Side-chain substitutions in a nanobody against ClpS

The target is the ATP-dependent Clp protease adapter protein ClpS from Pseudomonadota: MHAPSQIRLTFNQDHPEPHEHEDEGAGLAVQESKPVLQPPPLYKVVLFNDDYTPMDFVVEVLEVFFNMDREKATKIMLTVHTQGKAVCGLFTRDVAETKAMQVNQYARESQHPLLCEIEKDS

The starting nanobody, numbered sequentially rather than by an antibody scheme, is: QVQLQESGGGLVQAGGSLRLSCTTSGFISGIKVVSWFRQAPGEEREFVGRILIKSGSTRYADSVKGRFTISRDNAKNTFYLQMNSLKTEDTAVYYCAAYDPLLAKRYWGQGTQVTVSS

A model of the two together, with the target as the first chain:
Amino acid sequence: MHAPSQIRLTFNQDHPEPHEHEDEGAGLAVQESKPVLQPPPLYKVVLFNDDYTPMDFVVEVLEVFFNMDREKATKIMLTVHTQGKAVCGLFTRDVAETKAMQVNQYARESQHPLLCEIEKDS
Amino acid sequence: QVQLQESGGGLVQAGGSLRLSCTTSGFISGIKVVSWFRQAPGEEREFVGRILIKSGSTRYADSVKGRFTISRDNAKNTFYLQMNSLKTEDTAVYYCAAYDPLLAKRYWGQGTQVTVSS
Repeated sequence: MHAPSQIRLTFNQDHPEPHEHEDEGAGLAVQESKPVLQPPPLYKVVLFNDDYTPMDFVVEVLEVFFNMDREKATKIMLTVHTQGKAVCGLFTRDVAETKAMQVNQYARESQHPLLCEIEKDS
Repeated sequence: QVQLQESGGGLVQAGGSLRLSCTTSGFISGIKVVSWFRQAPGEEREFVGRILIKSGSTRYADSVKGRFTISRDNAKNTFYLQMNSLKTEDTAVYYCAAYDPLLAKRYWGQGTQVTVSS
């Protein structure tokens, strides 16, 4: 019986083989030749503590921009307060930069000095 | 695109109460925060409070805590600012604002005047 290629909805209509996303070994050392299958580097989006931004505003940012529920957002806010900073999520570089820019803009429009930056994930 | 219209402003004596309405229209599915701001003549626009659409959680400026309450009429896409124990210092134009984090865009109403007389 002919299996329609439509069952493999992630594939184009044209032949070829179902090219599934390949997961390369996470522990591989980076080579000079930069293997084609290596995933793009990820970036942490990080919030920093300050003495002026209300804690409820930090929770708001986490819920609005990082889709956290209130319980998780509160835990991350407390980490910012107690540890000086916390990671809010991991993204590709361009997404992480956009998230940080939007958070910073939102904070400034709300008249808070809250700082959001990105860091390459080790 | 979302559109916002405030109503319910007016003249009220100190110690009185007033309820403002913010009626939303248009496509609101991306809106995650609705806020109230106010601006007195010659002053910068001041945050009053906000409600998160998903959770209904509210936060207020210290100057209005315990006197002002934000709520939502789920049936009508209307947000309210209940203002109790009004003071002359509460005199301002009041604005509602809606925020869409995907578009990084804040939408503003045209404002409604509240005047509190002594």

Every structure and binding outcome here is a model's prediction, and none has been measured experimentally.

Is the interaction likely to be reinforced by Tyr99Leu, which replaces a CDR3 tyrosine resting against target Phe65 and Tyr106? Yes, it is predicted to be greatly reinforced, and this design becomes the baseline. Leucine keeps both contacts, while binder Val33 reaches target Tyr106 and binder Arg59 adds a salt bridge to target Asp56. The smaller side chain may let the surfaces settle closer together.

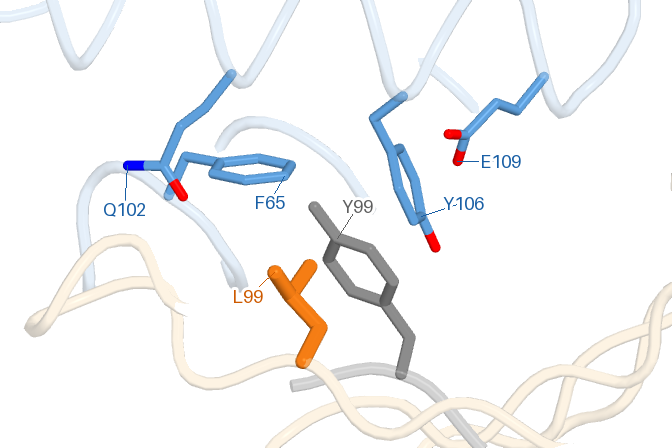
Tyr99Leu is shown with target Phe65 and Tyr106, with the old side chain gray, the new one orange and target residues blue. In every panel, a dashed line is a polar contact in that particular model; the discussion ignores those that don't recur across predictions.

Binder Pro101 lies against target Val64 and Phe65, and its backbone hydrogen-bonds to target Gln102. Does Pro101Leu raise, lower or preserve binding? It lowers predicted binding sharply. Leucine retains the hydrophobic contacts, but the hydrogen bond disappears and binder Ala104 leaves target Gln102. Proline's ring probably holds CDR3 in a shape that fits.

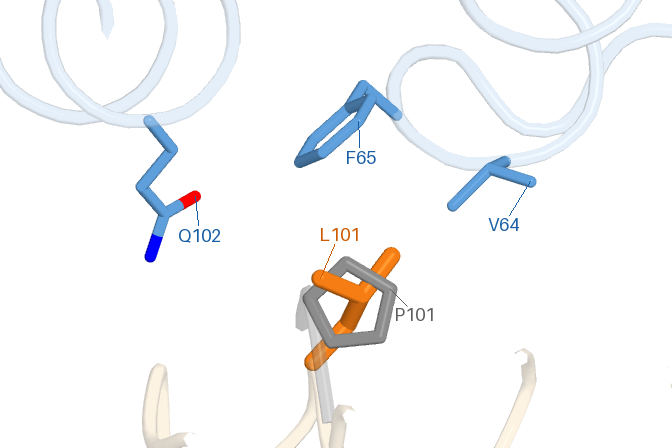
Pro101Leu is shown with target Val64, Phe65 and Gln102.

In CDR2, Arg50 and Arg59 both form salt bridges with target Glu60, and Arg59 also meets target Asp56 and Phe57. Do Arg50Gly and Arg59Lys together leave the target bound more firmly than the baseline does? No, far less firmly in the prediction, which finds no reliable placement for the nanobody. Weaker pairing with the acidic patch is a plausible cause, though the substitutions' effects cannot be separated.

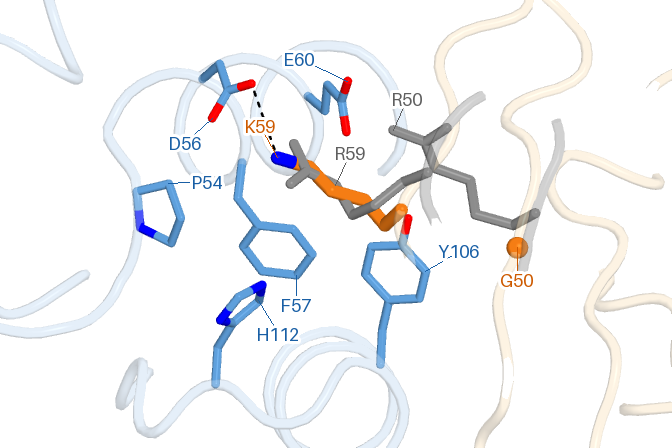
Arg50Gly and Arg59Lys are shown with target Asp56, Phe57 and Glu60.

Suppose someone swaps in Val34Met, at a CDR1 position with no steady target contact. Would that be an upgrade? No, predicted binding is more of a wash. Methionine makes no lasting contact either, and the baseline keeps valine.

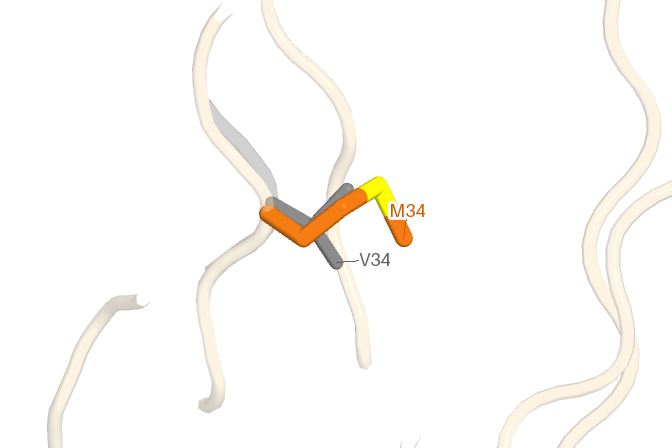
Val34Met is shown, with no target residue close enough to draw.

Binder Leu52, in CDR2, sits against target Glu60. Is Leu52Tyr likely to reinforce the interaction? No, it is expected to undermine it badly. The model cannot settle on a bound arrangement, perhaps because the aromatic ring is too bulky here.

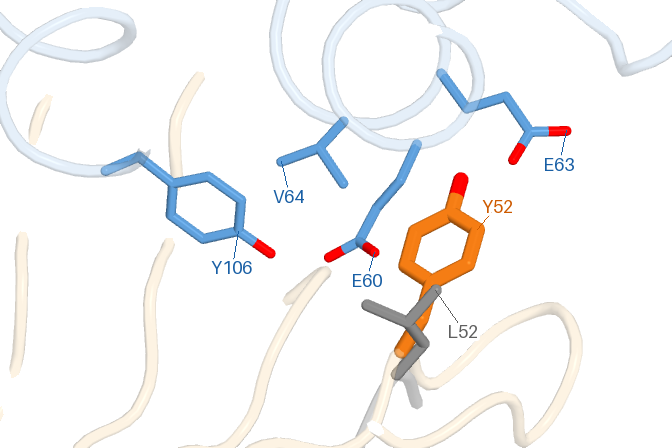
Leu52Tyr is shown with target Glu60, Glu63 and Val64.

Binder Leu99 contacts target Phe65 and Tyr106, while its neighbor Asp100 only grazes target Gln102. Do Leu99Met and Asp100Thr raise, lower or preserve binding? They lower predicted binding greatly, leaving no dependable model of the complex. Either a poorer hydrophobic fit or an altered loop shape could be responsible.

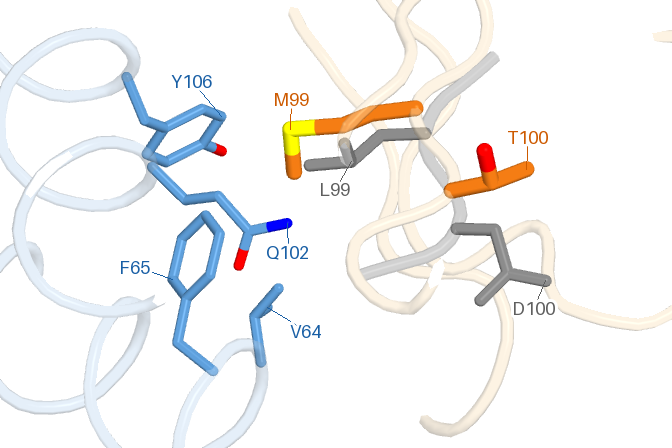
Leu99Met and Asp100Thr are shown with target Phe65, Gln102 and Tyr106.

In CDR1, Lys32 leans on target Val64 and hydrogen-bonds to target Asn67. Does Lys32Asn leave the target held more firmly? No, less firmly, the model predicts. Asparagine bonds to the backbone of target Val64 instead, and binder Val33 loses target Tyr106. The shorter side chain seems unable to match lysine's reach.

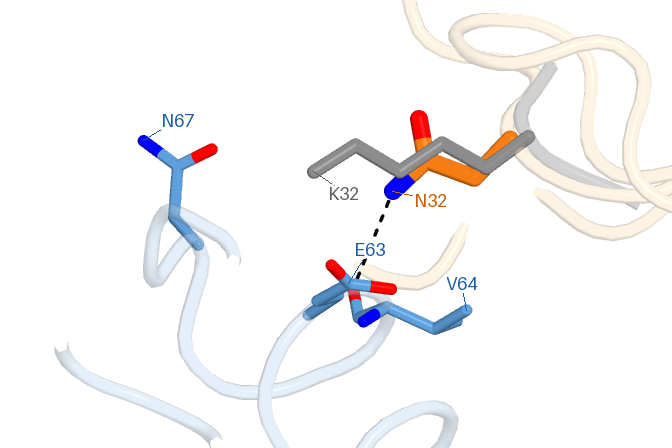
Lys32Asn is shown with target Val64 and Asn67.

Suppose a design combines Ile53Arg, at a CDR2 position without a steady contact, and Arg106Glu, which replaces the CDR3 salt-bridge partner of target Glu109. Is that an upgrade? No, it is a predicted downgrade. Binder Arg53 finds no stable partner, and binder Glu106 puts a negative charge beside target Glu109. That repulsion probably outweighs the contacts binder Arg50 gains with target Tyr106 and Ser110, although neither substitution is tested alone.

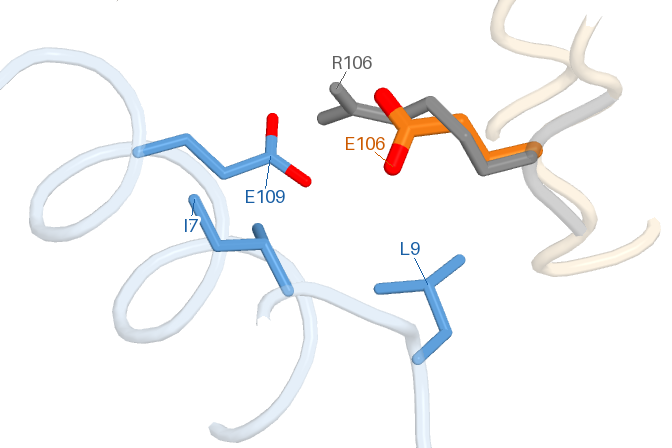
Arg106Glu is shown with target Ile7, Leu9 and Glu109, with the old binder laid onto the new pose.

Is the interaction likely to be reinforced by Arg50Phe, replacing an arginine that pairs with target Glu60? No, it is predicted to be severely undermined, and no convincing complex emerges. Phenylalanine cannot form the salt bridge, which suggests that positive charge matters here.

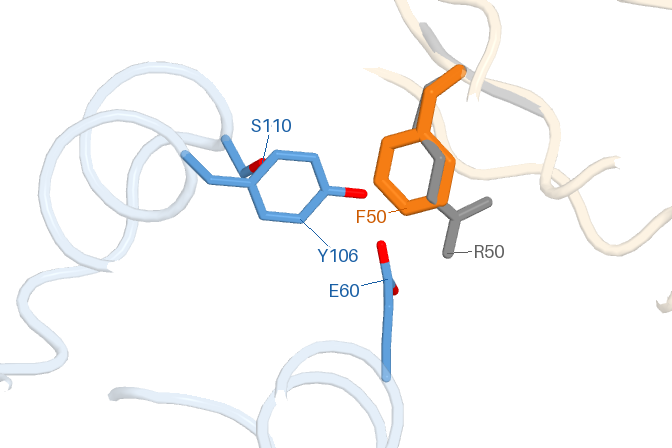
Arg50Phe, laid onto the earlier design's pose, is shown with target Glu60, Tyr106 and Ser110.

Does Arg50Lys, at that same salt bridge with target Glu60, raise, lower or preserve binding? It lowers predicted binding, though less than phenylalanine does. Lysine keeps the bridge, rests against target Tyr106, and hydrogen-bonds to it and to target Ser110. These contacts do not explain the loss, but arginine's broad, flat charged group may suit the site better.

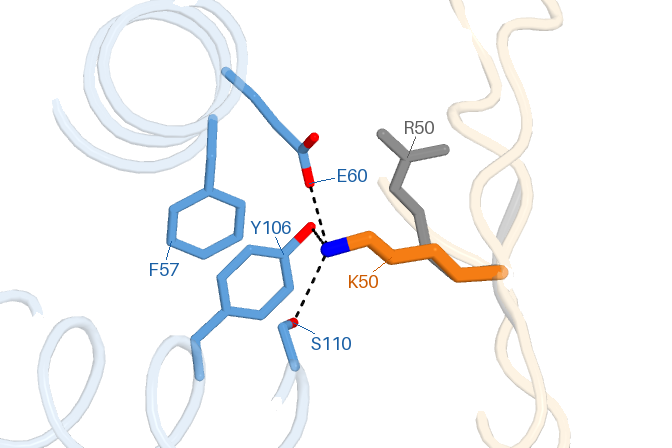
Arg50Lys is shown with target Glu60, Tyr106 and Ser110.

Does Leu52Gln, replacing the leucine against target Glu60, leave the target bound more firmly than the baseline does? Yes, more firmly in the prediction, and it joins Leu99 in the new baseline. Glutamine lies against target Val64, and binder Arg50 now contacts target Tyr106 and hydrogen-bonds to it and to target Ser110, while binder Val33 loses target Tyr106. A slim polar side chain may suit the edge of this acidic patch better than leucine or bulky tyrosine.

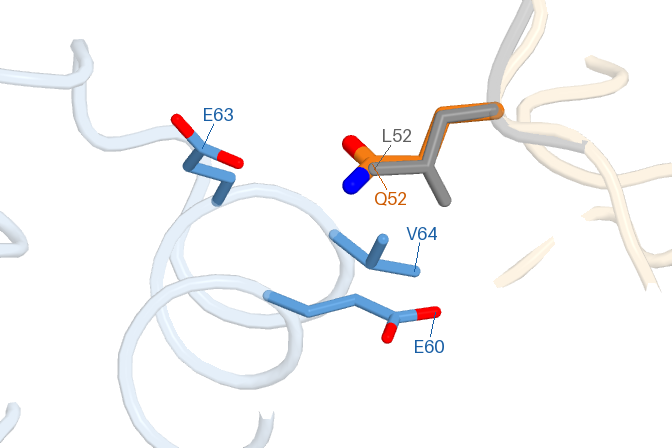
Leu52Gln is shown with target Glu60, Glu63 and Val64, with the old binder laid onto the new pose.

Binder Gln52 now touches target Val64, while nearby Lys54 in CDR2 has no steady partner. Would swapping in Gln52Leu and Lys54Arg be an upgrade? No, the model calls it a downgrade. Leucine returns to target Glu60, and the arginine just brushes target Met68. Binder Lys32, Val33 and Phe47 gain contacts with target Val64, Tyr106 and Glu109, respectively, so added contacts need not mean a better design. The result fits a preference for glutamine, though Lys54Arg may contribute.

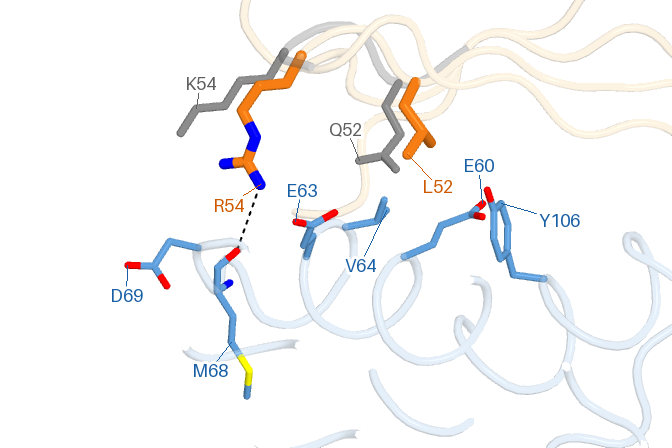
Gln52Leu and Lys54Arg are shown with target Glu60, Val64 and Met68.

Is Tyr107Arg, at a CDR3 position with no lasting target contact, likely to reinforce the interaction? No, it is expected to undermine it. Arginine makes no steady contact either, but target Gln102 trades its contact with binder Ala104 for a backbone hydrogen bond from binder Leu103. The tyrosine may support the loop's shape indirectly.

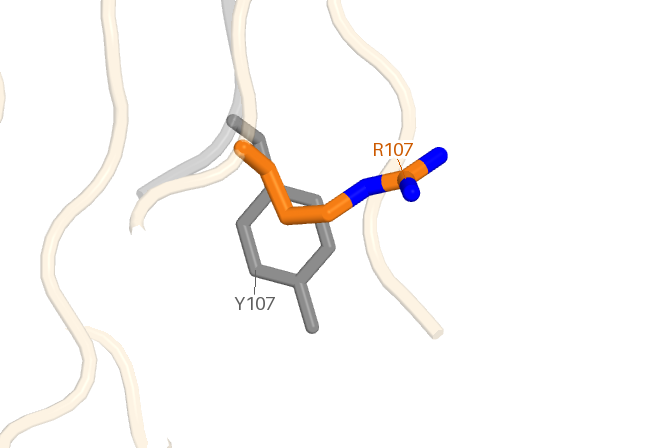
Tyr107Arg is shown, with no target residue near enough to draw.

Binder Pro101 rests on target Val64 and Phe65, and both it and binder Ala104 contact target Gln102. Do Pro101His and Ala104Leu raise, lower or preserve binding? They lower predicted binding steeply, and the nanobody shifts on the target. Histidine only skims target Lys99, while the leucine meets target Thr98 and makes a backbone hydrogen bond to target Gln102. Losing proline is a likely cause given Pro101Leu, but the larger residue at 104 may share responsibility.

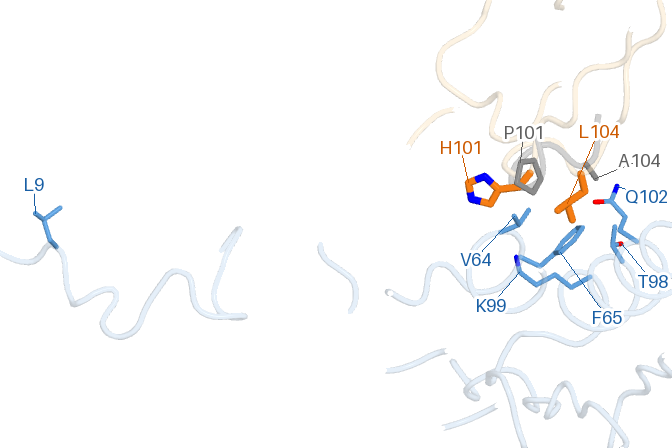
Pro101His and Ala104Leu are shown with target Val64, Phe65, Thr98, Lys99 and Gln102.

In this baseline, binder Lys32 lightly touches target Val64 and Asn67, and binder Pro101 still engages target Val64, Phe65 and Gln102. Do Lys32Trp and Pro101Ser leave the target bound more firmly? No, far less firmly by prediction, with no trustworthy bound arrangement. This again fits a need for proline, although tryptophan's part is unknown.

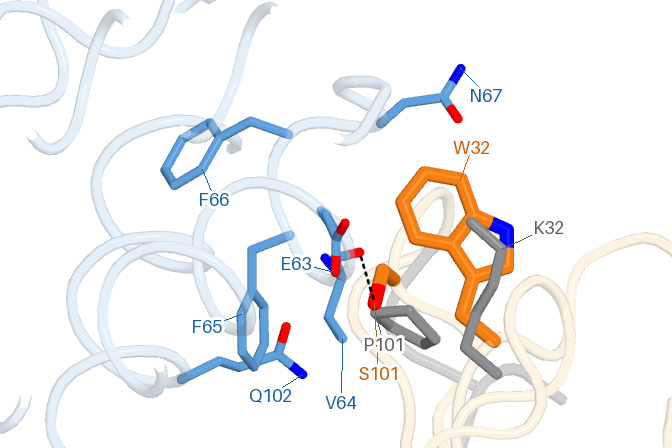
Lys32Trp and Pro101Ser are shown with target Val64, Phe65, Asn67 and Gln102.

Suppose someone swaps in Ile28Thr in CDR1 and Leu102Asp in CDR3, where neither old residue steadily contacts the target. Would that be an upgrade? Yes, a predicted upgrade, and both enter the baseline. Binder Asp102 forms a salt bridge with target Lys99 and a hydrogen bond with target Asn67, while framework Phe47 gains contact with target Glu109. Binder Thr28 has no steady partner, so aspartate is the likelier contributor, though no design isolates it.

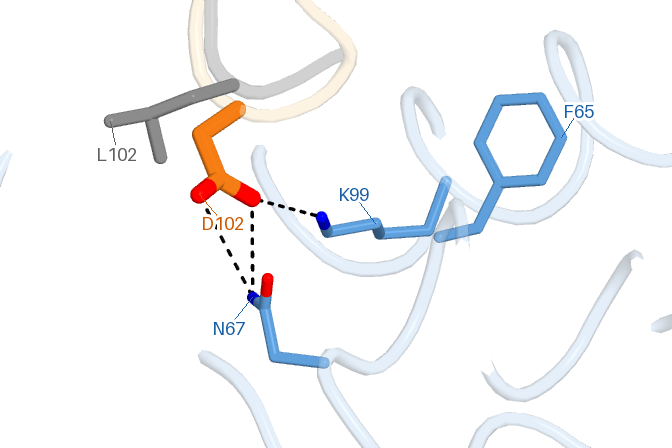
Leu102Asp is shown with target Phe65, Asn67 and Lys99.

The best design overall carries Ile28Thr, Leu52Gln, Tyr99Leu and Leu102Asp. Its interface is modelled with confidence, and it is predicted to bind far better than the start.

Its sequence is: QVQLQESGGGLVQAGGSLRLSCTTSGFTSGIKVVSWFRQAPGEEREFVGRIQIKSGSTRYADSVKGRFTISRDNAKNTFYLQMNSLKTEDTAVYYCAALDPDLAKRYWGQGTQVTVSS

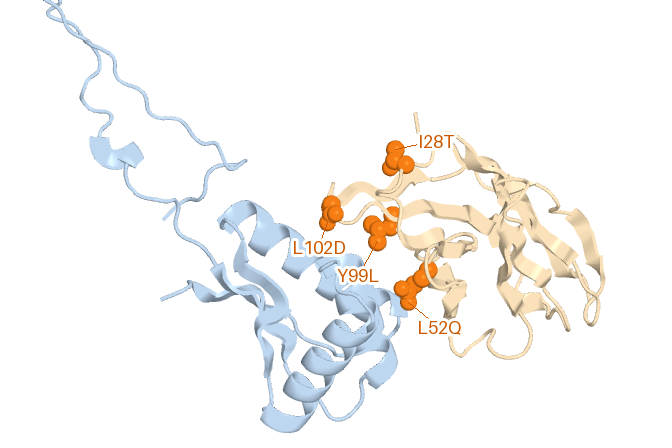
The final complex is shown with the target pale blue, the binder pale orange and side chains that differ from the start as orange spheres.

Against ClpS, the predictions favor a compact hydrophobic center surrounded by complementary charges. At the center, binder Leu99 and Pro101 cover target Val64, Phe65 and Tyr106, with binder Val33 on target Val64 and binder Ala104 on target Gln102. Around them, the favored binder has arginines at 50 and 59 for the target's Asp56 and Glu60 patch, glutamine at 52 beside that patch, arginine at 106 for target Glu109, and probably aspartate at 102 for target Lys99 and Asn67. Framework Phe37 and Phe47 also rest against target Glu109.

On the binder, the predictions disfavor aromatic rings at 50, 52 and 99, replacing Pro101, and probably any negative charge facing target Glu109. They also favor keeping Lys32 over asparagine and Arg50 over lysine, and retaining Tyr107 even though it makes no steady contact with the target.